Designing a nanobody against CysQ

The target is CysQ, a 3'(2'),5'-bisphosphate nucleotidase from Alphaproteobacteria.

Target sequence: MGMMKDDAALLAFFEELAVAAGLEIMRYYEAGCEVEQKSDDTPVTAADRAAESIILDGFARAGLGTPCVSEEAASSGVIPACDAGGFLLVDPLDGTREFIARRPDFTVNIGLIRDGAPALGVVFAPARNLLYSGRPGVAYEVALVDGKMAERREIRVRSMRTPPAIVASRSHLTDETRAFINRHEGAETVSIGSSLKFCIIARGDADLYPRFGRTMQWDTAAGDAVLRAAGGRALTVEGEPLTYGPKGGGQGLDAFASPHFIAEGASA

Starting nanobody sequence: EVQLVESGGGVVQPGGSLRLSCVASRIDISSTWMAWYRQTPGNQRDWLATILPWGLTFYADSVKGRFTVSRDNAKNTVYLQMNSLRPEDTALYYCRDSNEKYWGQGTLVTVSS

Predicted structure:
């Protein structure tokens, strides 16, 4: 298969895997709604593993030799050697708190890294029936209708408004993130979970996403790819684009921690 | 072409202070991330401080509490106030525009007794 040479074909393949994984997650999500207070941690764990298996099996059947770092495998100590030539970052269920709380904000994240940068990304919110994807130069929003992807719509960041619309997590904010928000008098704050925070900037509905708390590369890579494809960027506080791959000085999972960052749409 | 011109460097004793300036031309810093870096011979440039268009600032741990970045949009100028200087602060200091990745020529700070 020459799929690795054709970004559009490869992106479509990732979209199909994300949908398949997300539909499987919904089986667990719906069963949890019917079961009172039992094994909430267990159903979430089973959903993560089932979604991961669908994605990894899909890569294997397609003959992708690309190394894949996925959250569940990495947490169990399985981290392949990653080089500058490329690797995949997968979070099969991003937003466990949203999943448990029955909020529809959880996502399937698939990202392809080339030369330390996120080249392709898919973020699928199965409970919202919305998929976001990006490849160099173009980003899409796709609705699902009856479990099938509808026509893609191209999306793009907007010029920053004054005051900006700021995306933040619903959960506890760090003092630094709160300080950021407080310096923007009158700014609208949009609360949403998971990698969807990147996607609402990518679609032009918000302007800034500050993250001054712990997060992992598999939580950011796919959304960052969609955002860059839509004309935005995610910058460290030094002003550098986020980069991906194991970081020196970290061991195991800590090698894949993401630095603090601010994601943004277009400059004014 | 965008130009960033640093000034204000010099020789100062340990414990002393200096104020660096970075004057920008052909770029409007009011909508741009601006940052200060320094470089010693044989080393990569080290990030020191960033100031956002809205005035929020970030600092490297090595200078937090001693250095203060600020801006004057009317003069299209960014400043670095450096207090409690130490010999290890001896370096060539650069300002930078993160949007366009432009660098200044640098201004030399020497901290010695």
């Amino acid at each position: 298969m020459g799929m690795m040479k054709d970004d559009a074909a490869l992106l479509a393949f990732f979209e199909e895997l994300a949908v398949a994984a997300g539909l499987e997650i919904m089986r667990y999500y719906e069963a949890g709604c019917e079961v009172e207070q039992k094994s909430d941690d267990t159903p979430v764990t089973a959903a993560d593993r089932a979604a991961e298996s669908i994605i990894l099996d899909g890569f294997a059947r397609a003959g992708l030799g690309t190394p894949c770092v996925s959250e569940e495998a990495a947490s169990s100590g399985v981290i392949p050697a990653c080089d500058a030539g490329g690797f995949l970052l997968v979070d099969p269920l991003d937003g466990t708190r949203e999943f448990i709380a029955r909020r529809p904000d959880f996502t399937v994240n698939i990202g392809l890294i080339r030369d330390g940068a996120p080249a392709l990304g898919v973020v699928f919110a199965p409970a919202r029936n919305l998929l976001y994807s990006g490849r160099p130069g173009v980003a899409y929003e796709v609705a699902l209708v009856d479990g099938k992807m509808a026509e893609r719509r191209e999306i793009r960041v907007r010029s920053m408004r004054t005051p900006p619309a700021i995306v933040a997590s619903r959960s506890h904010l760090t003092d630094e993130t709160r300080a950021f928000i407080n310096r923007h008098e009158g700014a609208e704050t949009v609360s949403i979970g998971s990698s969807l925070k990147f996607c609402i900037i990518a679609r032009g509905d918000a302007d800034l996403y500050p993250r001054f708390g712990r997060t992992m590369q598999w939580d950011t890579a796919a959304g960052d790819a969609v955002l860059r494809a839509a004309g935005g960027r995610a910058l460290t506080v030094e002003g550098e684009p986020l980069t991906y791959g194991p970081k020196g000085g970290g061991q195991g999972l800590d090698a894949f921690a993401s630095p603090h960052f601010i994601a943004e749409g277009a400059s004014a | 072409e965008v130009q960033l011109v640093e000034s204000g460097g010099g020789v100062v004793q340990p414990g002393g202070s200096l104020r660096l300036s970075c004057v920008a031309s052909r770029i409007d810093i009011s909508s741009t991330w601006m940052a200060w870096y320094r470089q010693t011979p044989g080393n990569q440039r080290d990030w020191l401080a960033t100031i956002l268009p809205w005035g929020l600032t970030f600092y490297a741990d090595s200078v937090k509490g001693r250095f203060t970045v600020s801006r004057d949009n009317a003069k299209n100028t960014v400043y670095l106030q450096m207090n409690s200087l130490r010999p290890e602060d001896t370096a060539l200091y650069y300002c930078r525009d993160s949007n366009e990745k432009y660098w200044g020529q640098g201004t030399l700070v020497t901290v010695s007794s």

The site on the target spans a helix bearing F180 and R183, strands bearing L208, R233, L235 and I262, and nearby loops, including the stretch from V237 to E240. Numbering is sequential along each chain and follows no antibody scheme. All structures and outcomes here are computed predictions, unverified by experiment. Each design mutates the template, meaning the best design so far, and is compared with it.

1. Problem: The binder's F58, in CDR2, rests against the target's F212, V237 and I262. What does F58S do? Solution: Predicted affinity falls, and the template stays. The design has no reliable modelled placement on the target, probably because a small, polar serine cannot cover this hydrophobic patch as the ring does.

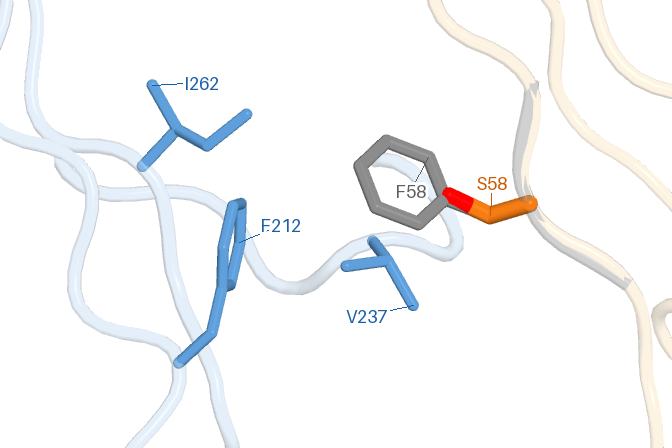
F58S overlaid on the template's pose, with the old side chain in gray, the new one in orange, and target F212, V237 and I262 in blue. In every panel, a dashed line is a polar contact in that particular model; the discussion ignores those that don't recur across predictions.

2. Problem: The binder's G55, in CDR2, only grazes target R183. How does G55K fare? Solution: The mutation lowers predicted affinity, so glycine stays. No dependable structure of the complex emerges. Lysine may be repelled by the arginine, or the loop may need glycine's backbone freedom.

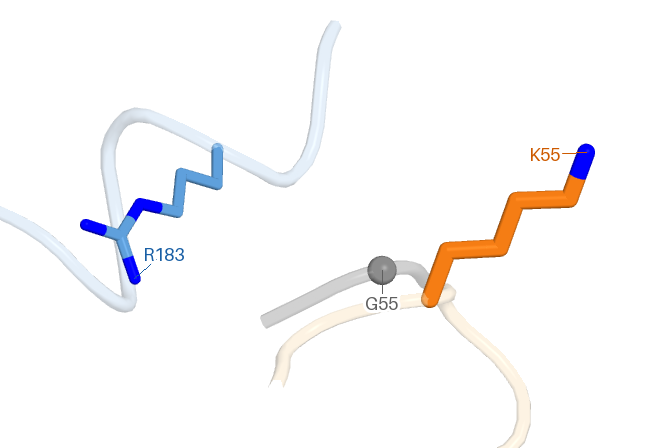
G55K beside target R183.

3. Problem: In the binder's CDR3, K101 forms a salt bridge with target E240. What follows from K101G? Solution: Predicted affinity rises sharply, and this design becomes the template. G101 makes no consistent contact with the target, so the contacts do not explain the gain. The binder's R96 also pairs with E240, which may make the lysine dispensable.

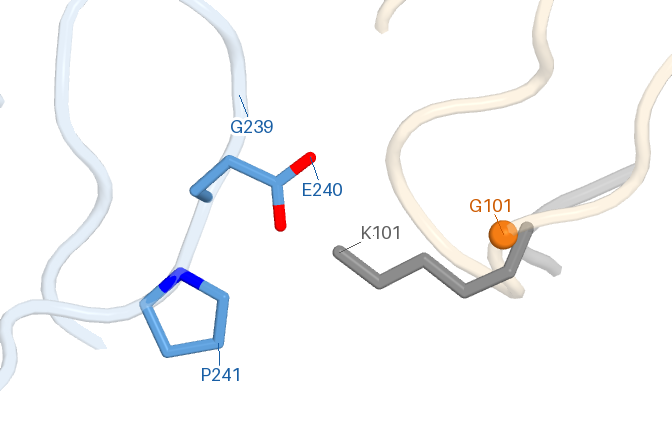
K101G with target G239, E240 and P241.

4. Problem: The binder's S98, also in CDR3, lies against target G239. What happens with S98G? Solution: There is a large fall in predicted affinity, and serine is kept. The nanobody's position becomes uncertain. Removing the side chain may cost a close fit against the target loop or leave CDR3 too flexible.

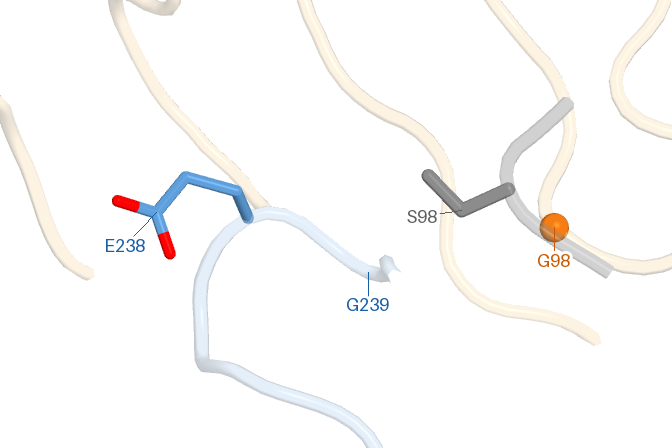
S98G overlaid on the template's pose, near target E238 and G239.

5. Problem: S98R gives that same binder position, next to target G239, a long, positive side chain. Which way does the prediction move? Solution: Predicted affinity again falls steeply, leaving the template as it is. With no trustworthy pose to inspect, one inference is that serine suits a tight space that glycine underfills and arginine crowds.

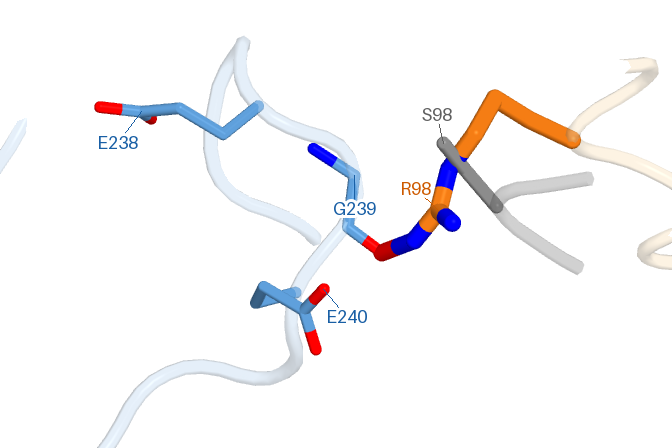
S98R with target E238, G239 and E240.

6. Problem: The binder's W54, in CDR2, touches target M160, F180, H184 and L208. What is the effect of W54Q? Solution: Predicted affinity holds about level, and the template retains tryptophan. Glutamine touches only H184 of the four, which suggests that the ring's broad contact contributes less than its size implies.

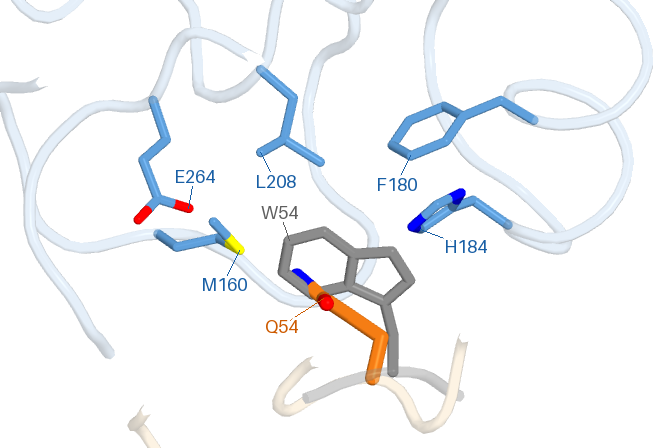
W54Q among target M160, F180, H184, L208 and E264.

7. Problem: T50, in the binder's CDR2, hydrogen-bonds to the backbone of target V237. What does T50L bring? Solution: Predicted affinity falls a long way, and the mutation is dropped. No convincing complex is modelled. Leucine lacks the hydroxyl needed for that bond, and its extra bulk may also push against the target loop.

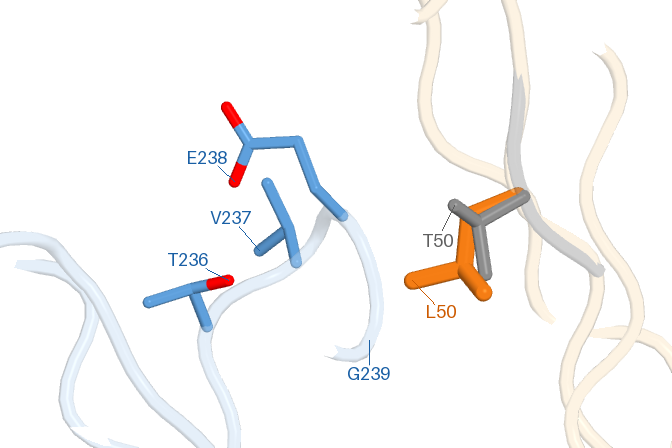
T50L overlaid on the template's pose, beside target T236, V237, E238 and G239.

8. Problem: The binder's L56, in CDR2, leans on F180 and R183 of the target helix. How does L56D compare? Solution: Predicted affinity rises, and D56 joins the template. The aspartate still touches F180, while adding a salt bridge to R183 and a hydrogen bond to target H184. It likely helps by supplying polar partners that leucine cannot offer.

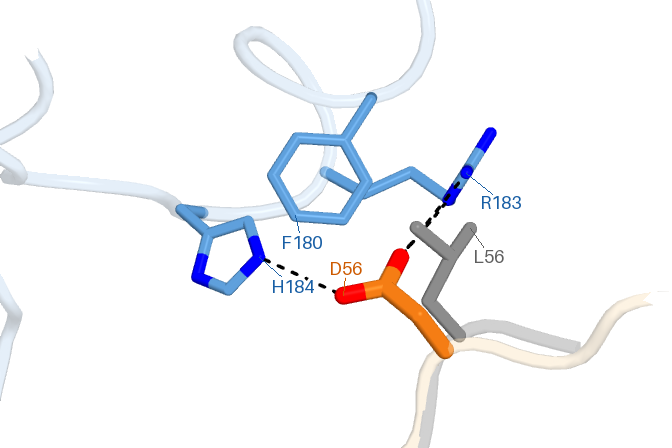
L56D with target F180, R183 and H184.

9. Problem: N99, in the binder's CDR3, hydrogen-bonds to target R233. What comes of N99D? Solution: A fall in predicted affinity keeps asparagine in place. The aspartate does form a salt bridge with R233, so that contact alone does not explain the result. Perhaps a negative charge is unwelcome near the target's acidic E238 and E240, or costs too much to strip of water.

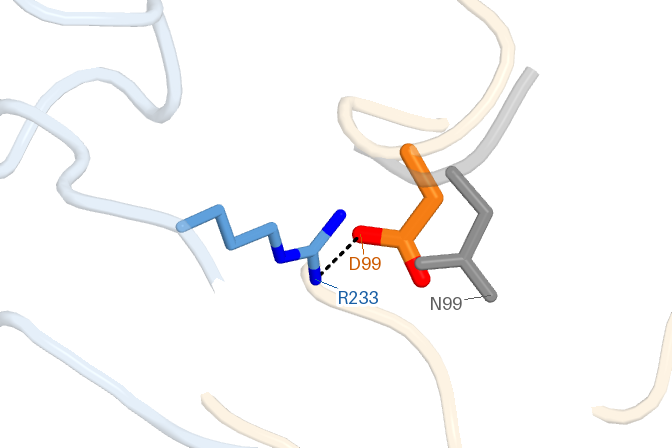
N99D beside target R233.

10. Problem: The binder's L52, in CDR2, makes only glancing contact with target F180 and I262. What does L52I change? Solution: This design raises predicted affinity and becomes the template. I52 now sits against F180. Elsewhere, binder S31 meets target A268, binder P53 meets target M160, and binder W54 hydrogen-bonds to the backbone of target R161. Isoleucine branches closer to the backbone than leucine, which may settle CDR2 into a closer fit.

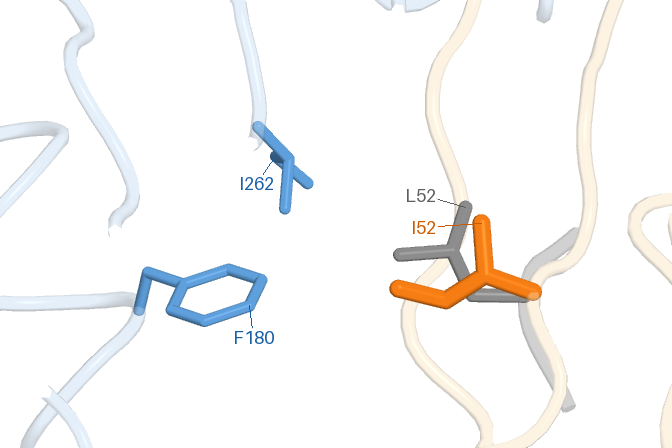
L52I with target F180 and I262.

11. Problem: W33, in the binder's CDR1, contacts target L235, V237, G239, I262 and E264, and hydrogen-bonds to the last of these. How does W33N turn out? Solution: Predicted affinity falls heavily, so tryptophan remains. Asparagine keeps only the L235 contact and the E264 hydrogen bond. The binder gains contacts with target S267 and D207, but its P53 leaves target M160 and its N99 loses the bond to target R233. The broad indole ring probably anchors the interface in a way a small amide cannot.

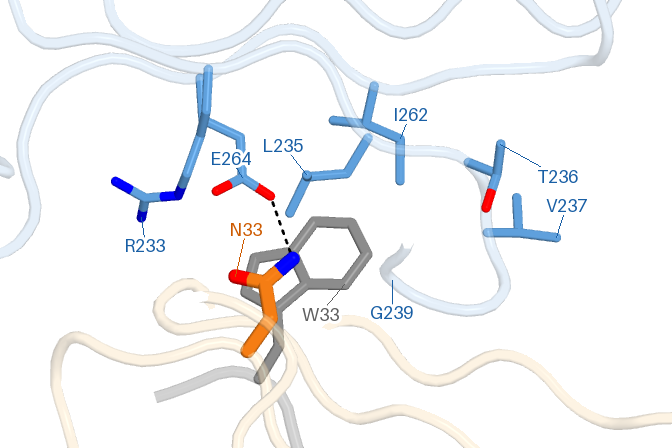
W33N among target L235, V237, G239, I262 and E264.

12. Problem: The binder's S98 still lies against target G239. What happens when S98F puts an aromatic ring there? Solution: Predicted affinity falls, and the template is unchanged. Phenylalanine touches G239 too and gains no other partner. The contacts give no clear cause, though a preference for serine's size would fit.

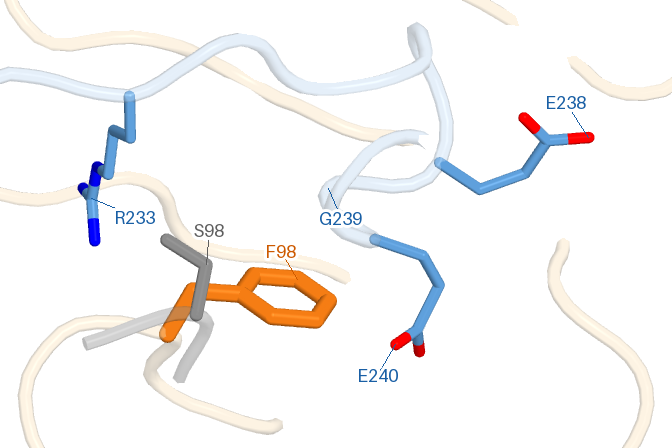
S98F with target R233, E238, G239 and E240.

13. Problem: What about S98E, which replaces the binder's serine beside target G239 with an acid? Solution: The fall in predicted affinity is large, and S98 stays. Glutamate lands near the like charge of target E240. Repulsion probably adds to a poor fit, but charge cannot be the whole story here, since glycine, arginine and phenylalanine also lose.

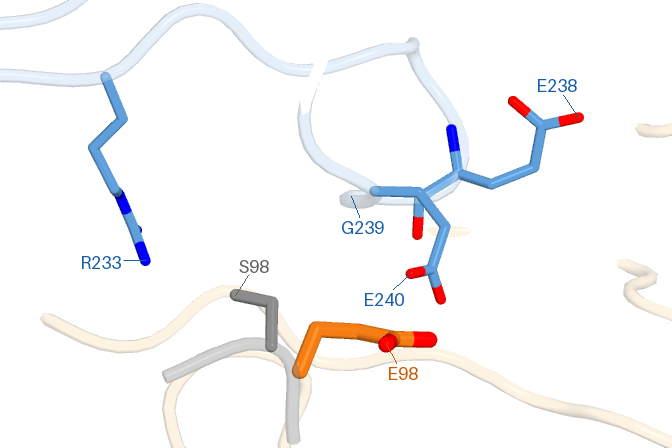
S98E with target R233, E238, G239 and E240.

14. Problem: The binder's I52, in CDR2, sits against target F180. What results from I52K? Solution: Predicted affinity falls sharply, and isoleucine is retained. The design finds no reliable pose. Lysine likely brings a charge into a hydrophobic spot that tolerates leucine and suits isoleucine better.

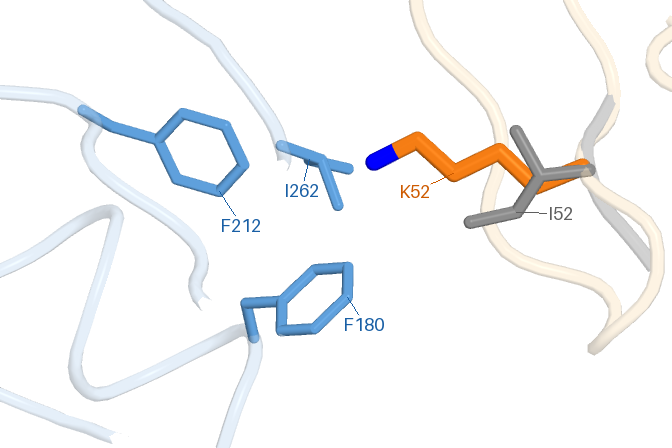
I52K overlaid on the template's pose, near target F180, F212 and I262.

The best design overall is design 10, which carries K101G, L56D and L52I. Its predicted affinity is far above that of the starting nanobody, and its interface is modelled with confidence.

Final nanobody sequence: EVQLVESGGGVVQPGGSLRLSCVASRIDISSTWMAWYRQTPGNQRDWLATIIPWGDTFYADSVKGRFTVSRDNAKNTVYLQMNSLRPEDTALYYCRDSNEGYWGQGTLVTVSS

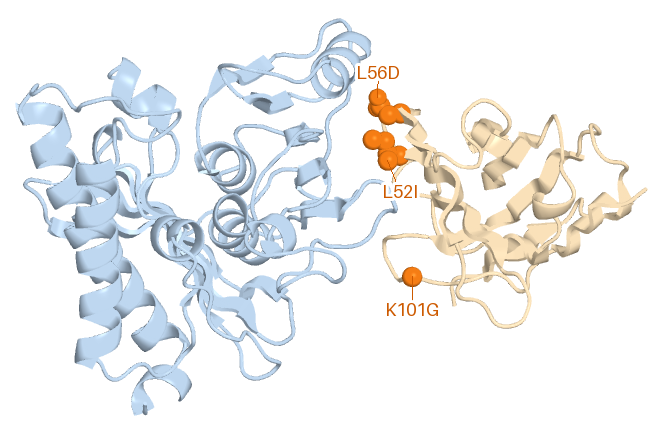
The whole final complex, with the target in pale blue, the binder in pale orange and the side chains that differ from the start as orange spheres.

The predictions favor a binder with aromatic rings at 33 and 58, covering the target's hydrophobic surface around V237 and I262, and threonine at 50 to bond with the V237 backbone. Facing the target helix, they favor isoleucine at 52 against F180 and aspartate at 56 for R183 and the adjoining H184. In CDR3 they prefer serine at 98, neutral asparagine at 99, and glycine over lysine at 101. Binder position 54 accepts either tryptophan or glutamine. The binder's W47, against target V237 and E238, and R96, paired with target E240, belong to the interface but are untested.

The changes to avoid in the binder, by these predictions, are small polar residues at 33 or 58, leucine at 50, lysine at 52 or 55, aspartate at 99, and every replacement tried at 98. A modelled salt bridge is no guarantee of gain: predicted affinity rises when one is added at 56, falls when one is added at 99, and rises sharply when one is removed at 101.